The starting design was a nanobody modelled against a mostly helical face of a Streptomyces anti-sigma factor antagonist.

Target sequence: MTHSQTLALTVGYPARSIAVLTVVGEIDVESVPVLRTRALGLIRQGRPHLVLDMAAVEFCDSAGLNAMITILRYAKDRHGSLSLAALSPQVARLLDVTGVGDLIPVLPTTAEVLTRITTTPGDAPEEAELL

Starting nanobody: QVQLVESGGGLVQPGGSLRLSCAASGFNFSSHIMTWVRQAPGKGPEWIAVIIGDFPYDRTDSTKGRFTISRDNAKNTLYLQMTSLKPEDTALYYCAKLNNGGDLSLYRGPGTQVTVSS

Structure prediction before any mutation:
């Protein structure tokens, strides 16, 4: 086979309203449906604040960016959020040049994202939700 | 195989309007991020706006509110509606497709010249 198959997703629940989706592999037209379905499912199941941990993602293309915008819209419609953590230099450049980095918060680590979510007025869960 | 062909440029007076069009072929237009970039003589390229799926996003403050990016996926065509044109808008305007690689390369057409002068 000539295409990448290995997008692996694992989920953590640091708080009642927050899910962290750890993404391993490449985000492209072939893998986007897996990412989108899992992300939207988490939000629908009561986790409106979604964090993508992208430390193990070295490639993301236009299909990946479009998927992230779709997930962001879905989360916002449910009074939640989408944040990204640990972008590679390549992915960070893509977000910067396209302007997507102005739409979706990006921080160096998942821990920093979780801190930002809990300290941002209006959208922050109670600090007790971070366990 | 990818082709982008811009049209609609020309000479216009300050305060005027133009609509630029870009005919696209050789790729799945509806699934790609598209952009307009302009380059004035002696200056670096300037990203005017991008369109991601159905979301337009302005990239240049001086054109915000005056220039509108849009697309028609049925016609494989990208548009830039320009209003309230100023002499500083004089530039070569390129339609561009963001390539799927993480290197941020653009596939650009030959461009269409917009000249705004009294």
């Amino acid at each position: 086979m000539t295409h990448s198959q290995t997008l692996a997703l694992t989920v953590g629940y640091p708080a009642r309203s927050i899910a962290v989706l750890t993404v391993v592999g490449e985000i492209d037209v072939e893998s986007v449906p897996v990412l989108r379905t899992r992300a939207l499912g988490l939000i629908r199941q009561g986790r409106p604040h979604l964090v993508l941990d992208m430390a193990a993602v070295e490639f993301c293309d236009s299909a990946g960016l479009n998927a992230m915008i779709t997930i962001l819209r879905y989360a916002k419609d449910r009074h939640g959020s989408l944040s990204l953590a640990a972008l590679s230099p390549q992915v960070a450049r893509l977000l910067d040049v396209t302007g997507v980095g102005d739409l979706i918060p990006v921080l160096p680590t998942t821990a920093e994202v979780l801190t930002r979510i809990t300290t941002t007025p209006g959208d922050a869960p109670e600090e007790a939700e971070l366990l | 195989q990818v082709q982008l062909v811009e049209s609609g440029g020309g000479l216009v007076q300050p305060g005027g309007s133009l609509r630029l069009s870009c005919a696209a072929s050789g790729f799945n237009f509806s699934s790609h991020i598209m952009t307009w970039v302009r380059q004035a003589p002696g200056k670096g390229p300037e990203w005017i706006a991008v369109i991601i799926g159905d979301f337009p996003y302005d990239r240049t403050d001086s054109t915000k509110g005056r220039f509108t990016i849009s697309r028609d996926n049925a016609k494989n065509t990208l548009y830039l509606q320009m209003t309230s044109l100023k002499p500083e808008d004089t530039a070569l305007y390129y339609c561009a497709k963001l390539n799927n690689g993480g290197d941020l390369s653009l596939y650009r057409g030959p461009g269409t010249q917009v000249t705004v002068s009294s």

Residues are numbered sequentially along each chain, without an antibody scheme. The binder's CDR2 loop reached from target Asn66, Ile69 and Arg73 across to target Asp96 through Leu103. CDR1 met target Ser62 and Leu65, CDR3 lay against target Asp61, Arg93, Leu94 and Val97, and the binder's framework Trp47 also touched that valine. Every structure and binding effect described here was predicted by computation, not measured. Each mutant was built from and compared with the reference, the best design so far.

## Mutant 1

Binder Ile52, which touched target Asn66 and Ile69, was changed to Pro, and binder Asn100, beside target Asp61, to Ser. The mutant ranked worse than the starting design. It could not be placed reliably on the target. Proline may have distorted CDR2, but neither substitution was tested alone.

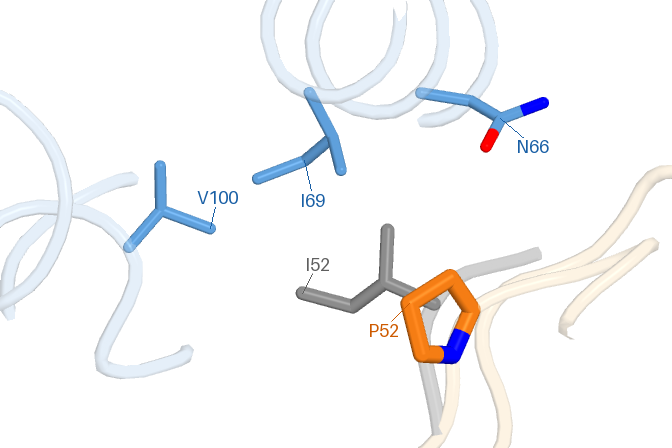
Binder Ile52 to Pro, overlaid on the reference pose, with the old side chain gray, the new one orange and target Asn66, Ile69 and Val100 blue. Each close-up shows one of several predicted models, with close polar atoms joined by dashes; the description keeps to bonds found in a majority of the models.

## Mutant 2

Phe55 to Met replaced a CDR2 ring that rested on target Ile69 and Arg73. This mutant was inferior by the score. Its placement was uncertain, but a flexible chain may cover that patch less well than a flat ring.

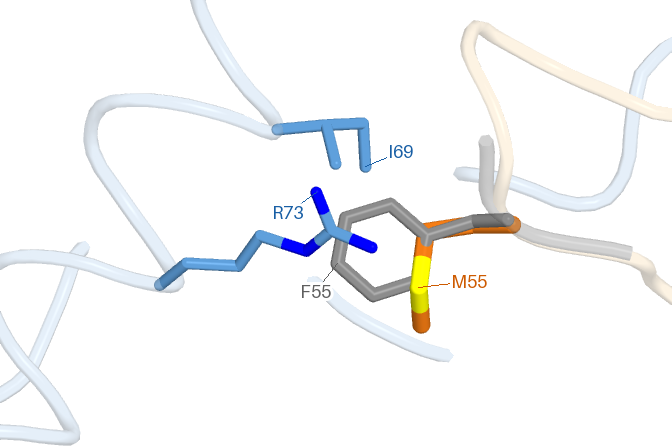
Binder Phe55 to Met, with target Ile69 and Arg73.

## Mutant 3

In CDR3, Asn100 to Pro altered the residue next to target Asp61. Binding was predicted to be weaker. No dependable arrangement emerged; proline may have restricted the loop unfavorably.

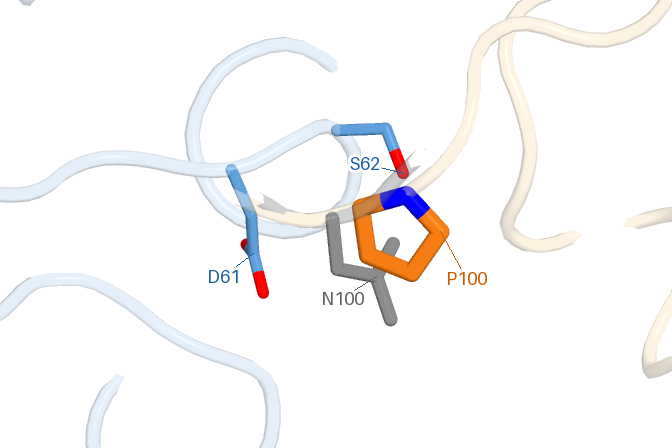
Binder Asn100 to Pro, near target Asp61 and Ser62.

## Mutant 4

Ile33 to Leu changed the CDR1 contact with target Ser62 and Leu65, while Asp103 to Tyr changed a CDR3 residue with no persistent target partner. The pair ranked lower. The modelled complex was too uncertain to show why.

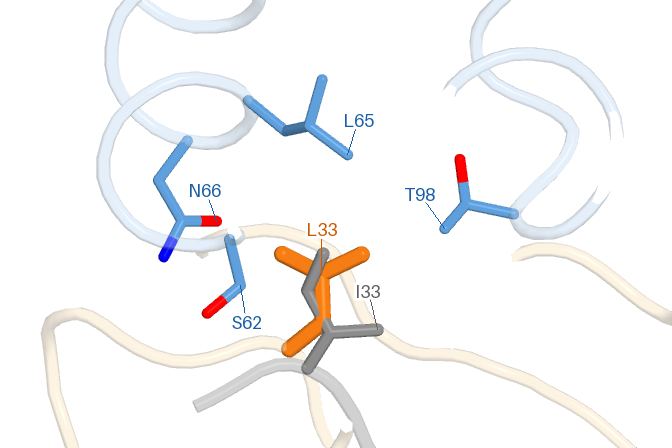
Binder Ile33 to Leu, with target Ser62, Leu65, Asn66 and Thr98.

## Mutant 5

Leu98 to Asn replaced a CDR3 side chain lying against target Leu94. The mutant ranked worse. Its contacts could not be trusted, though a polar amide plausibly made a poorer neighbor for the target's leucine.

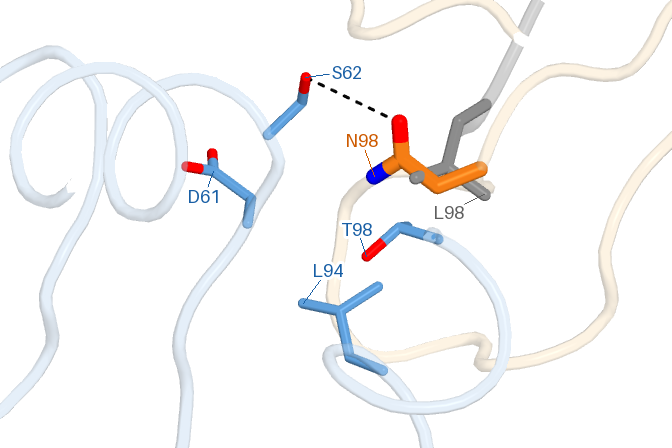
Binder Leu98 to Asn, near target Leu94 and Thr98.

## Mutant 6

Binder Ile33 to Val and Leu98 to Phe revisited the contacts with target Ser62 and Leu65, and with target Leu94, respectively. The combination was predicted to bind more weakly. No clear binding mode emerged. Lost packing in CDR1 or crowding in CDR3 could have been responsible.

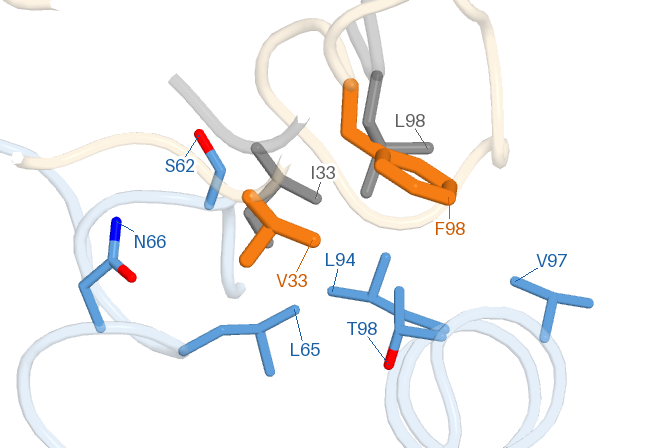
Binder Ile33 to Val and Leu98 to Phe, with target Ser62, Leu65, Leu94 and Val97.

## Mutant 7

Binder Phe55 to Val again exchanged the ring over target Ile69 and Arg73. It ranked lower. The geometry was unresolved, but together with the methionine result, this suggested that hydrophobicity alone was insufficient here.

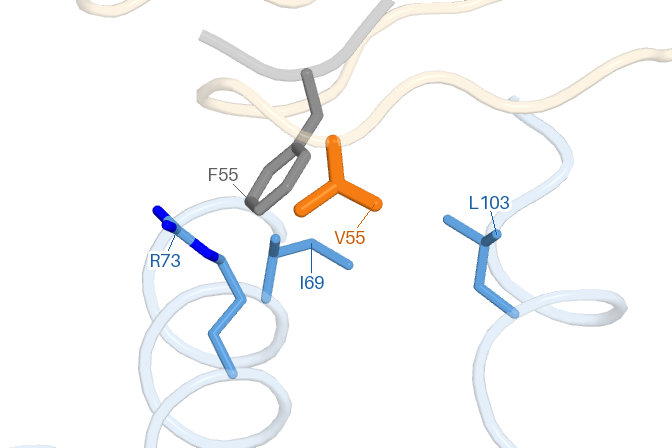
Binder Phe55 to Val, with target Ile69, Arg73 and Leu103.

## Mutant 8

Binder Arg59 to Ser came with Gly102 to Gln. The arginine had hydrogen-bonded to the backbone of target Asp96 and Val97 and touched Thr98 and Gly99; the glycine had only grazed target Phe59, Gln90 and Arg93. The mutant was inferior by the score. Its position was unreliable. Serine was probably too short to keep those bonds, although the glutamine may also have mattered.

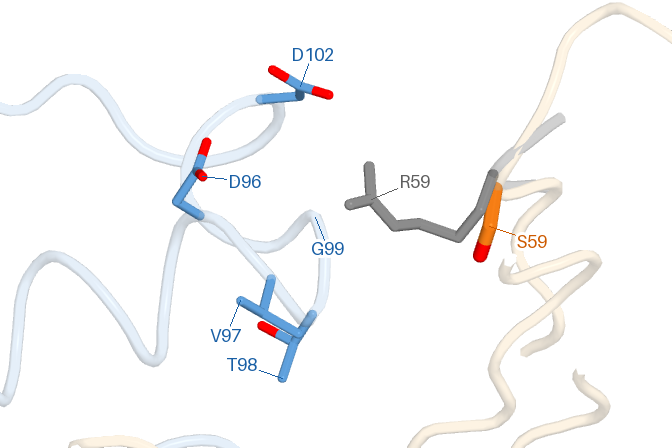
Binder Arg59 to Ser, overlaid on the reference pose, with target Asp96 through Gly99 and Asp102.

## Mutant 9

Binder Asn100 to Gly removed the side chain beside target Asp61. It ranked worse, leaving the starting design as the reference. Without a trustworthy structure, lost contact and a looser CDR3 remained only possible explanations.

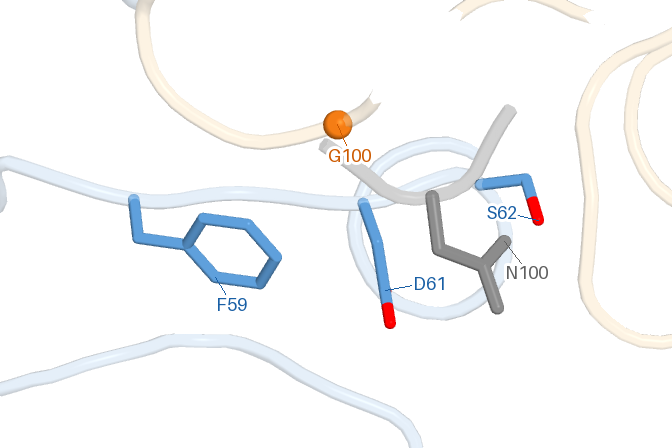
Binder Asn100 to Gly, near target Phe59, Asp61 and Ser62.

## Mutant 10

Tyr57 to Phe removed the hydroxyl from a CDR2 residue that touched target Gly99, Asp102 and Leu103 and hydrogen-bonded to that aspartate. The mutant ranked far better and became the reference.

The new ring lay against target Ile69, Gly99, Val100 and Leu103. Binder Arg59 gained a salt bridge to target Asp102, and binder Ile52 reached target Thr98, while binder Ile33 lost target Leu65 and binder Asn100 lost target Asp61. Without its hydroxyl, the ring probably settled better into the hydrophobic patch, leaving the aspartate to a charged partner.

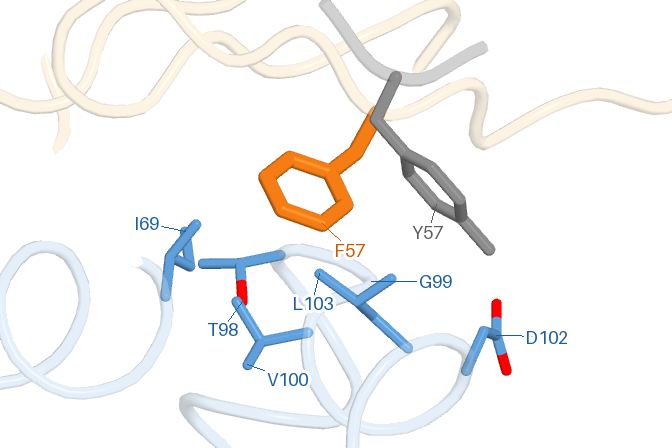
Binder Tyr57 to Phe, with target Ile69, Gly99, Val100, Asp102 and Leu103.

## Mutant 11

In CDR2, Ile52 to Val was paired with Phe55 to His. The isoleucine had touched target Leu65, Asn66, Ile69 and Thr98, and the phenylalanine target Ile69 and Arg73. The mutant was predicted to bind more tightly, and both substitutions were carried forward.

Valine kept its predecessor's partners except target Thr98, which binder Ile33 picked up. Histidine preserved the ring's contacts and added a hydrogen bond to target Arg73. A ring with a polar edge may suit this spot, though the two effects were not separated.

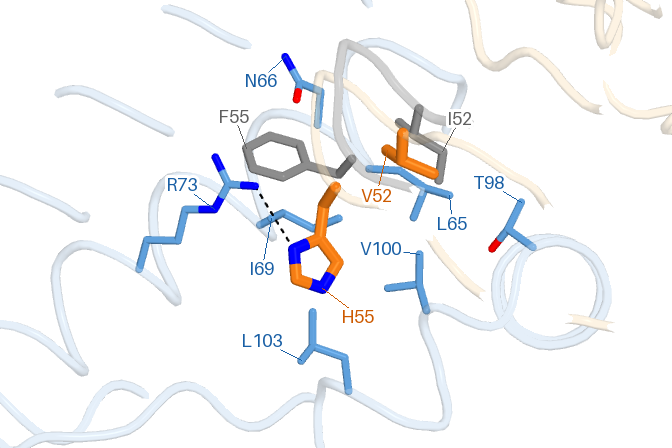
Binder Ile52 to Val and Phe55 to His, with target Leu65, Asn66, Ile69 and Arg73.

## Mutant 12

Binder His55 to Tyr replaced the ring that touched target Ile69 and hydrogen-bonded to Arg73, and binder Gly102 to Asn replaced a residue brushing target Phe59 and Gln90. The ranking was essentially unchanged, and the reference stayed.

Tyrosine kept the packing without the hydrogen bond, while asparagine made fuller contact with target Phe59 and Gln90. A loss and a gain may have cancelled, or both may have mattered little.

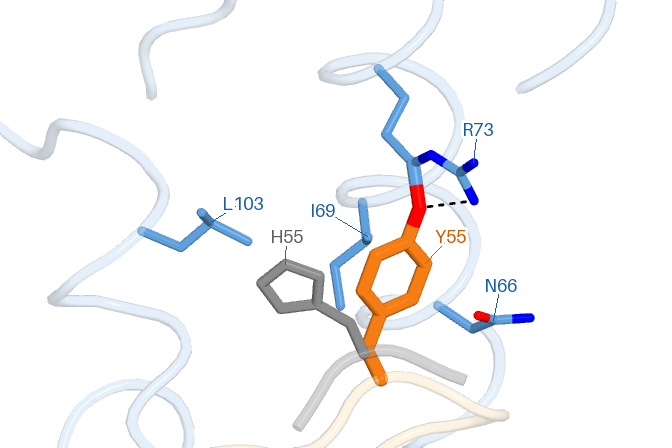
Binder His55 to Tyr, with target Asn66, Ile69 and Arg73.

## Mutant 13

Binder Phe57 to Arg changed the ring among target Ile69, Gly99, Val100 and Leu103. Binder Leu98 to Ser changed a residue by now only skimming target Leu94 and Thr98. The mutant was far inferior by the score. No convincing complex formed in the model. Putting a charge into a hydrophobic patch was the likelier cause, but serine could have contributed.

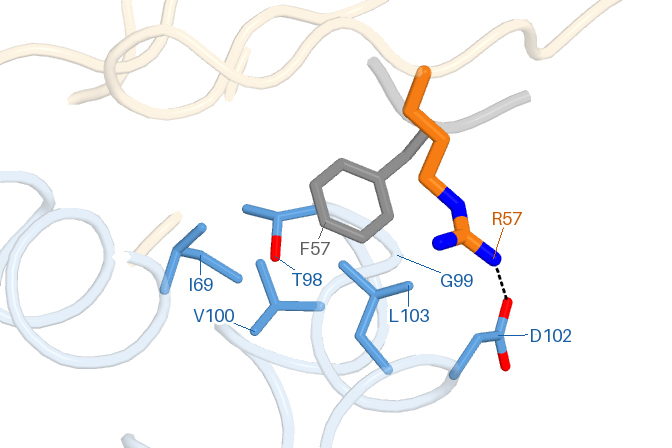
Binder Phe57 to Arg, with target Ile69, Gly99, Val100 and Leu103.

## Mutant 14

Asn100 to Ile and Gly101 to Arg changed neighbors in CDR3. The asparagine had made only light contact with target Asp61 and Ser62, and the glycine with target Phe59. The mutant ranked higher and became the reference.

Isoleucine nestled against target Phe59, Asp61 and Leu94, whereas arginine found no lasting partner. Binder Val52 gained target Thr98 and lost target Asn66. The added hydrophobic contact was the probable benefit, though an indirect contribution from arginine could not be excluded.

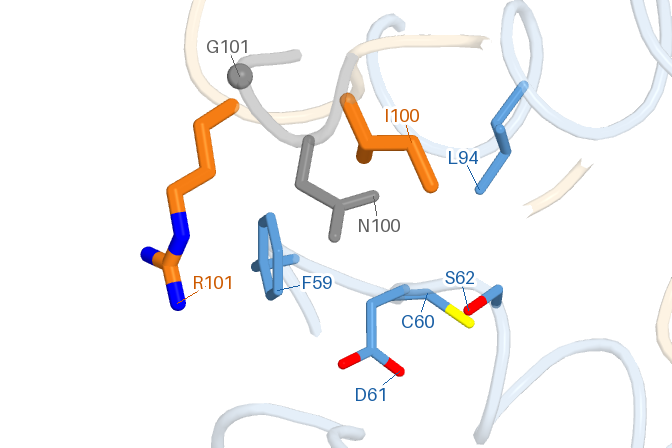
Binder Asn100 to Ile and Gly101 to Arg, with the old binder overlaid on the new pose near target Phe59, Asp61 and Leu94.

## Mutant 15

Val52 to Gln replaced the CDR2 side chain lying against target Leu65, Ile69 and Thr98. The mutant was predicted to bind far more weakly.

Glutamine hydrogen-bonded to target Ser62 and Asn66 and still touched Leu65, but left Ile69 and Thr98. Binder Ser31 and His55 lost their own hydrogen bonds to target Ser62 and Asn66, respectively, and binder Arg59 lost contact with target Thr98. The longer polar chain apparently took over its neighbors' partners while giving up hydrophobic packing.

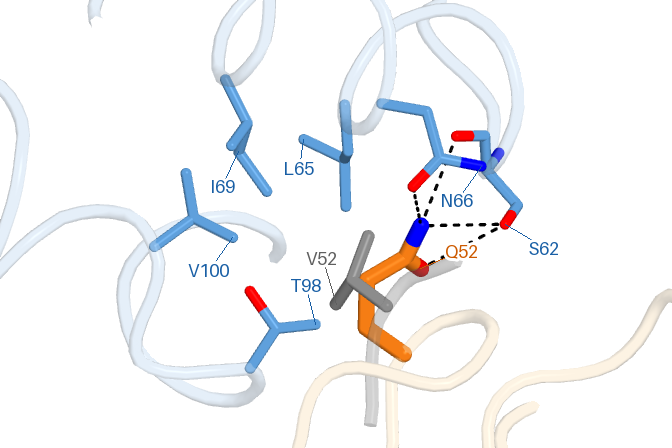
Binder Val52 to Gln, with target Ser62, Leu65, Asn66, Ile69 and Thr98.

## What the predictions favor

The best design was mutant 14, which ranked far above the start and had a confidently predicted interface. It carried Ile52 to Val, Phe55 to His, Tyr57 to Phe, Asn100 to Ile and Gly101 to Arg.

Final nanobody: QVQLVESGGGLVQPGGSLRLSCAASGFNFSSHIMTWVRQAPGKGPEWIAVIVGDHPFDRTDSTKGRFTISRDNAKNTLYLQMTSLKPEDTALYYCAKLNIRGDLSLYRGPGTQVTVSS

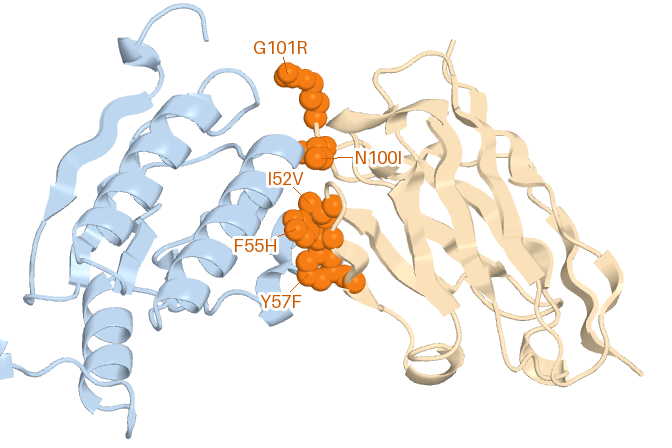
The final complex, with the target pale blue, the binder pale orange and side chains that differ from the start as orange spheres.

The predictions favor a hydrophobic center built on CDR2. Binder position 57 is best served by Phe, against target Ile69, Val100 and Leu103. Binder position 52 suits a compact aliphatic residue, and 55 a ring such as His. In CDR3, Ile100 extends the packing to target Phe59 and Leu94, while binder Trp47 and Leu104, never varied, cover target Val97. Polar contacts complete the interface: binder Arg59 with the target backbone and Asp102, binder His55 with target Asn66, and the backbone of binder Ser31 with target Ser62.

On the binder, the predictions disfavor Gln at 52, Met or Val at 55, Tyr at 57, Asn at 98, and Pro or Gly at 100. Paired substitutions also caution, less directly, against Pro at 52, Arg at 57, and replacing Ile33 or Arg59. Above all, they favor keeping the hydrophobic packing intact over trading it for a hydrogen bond.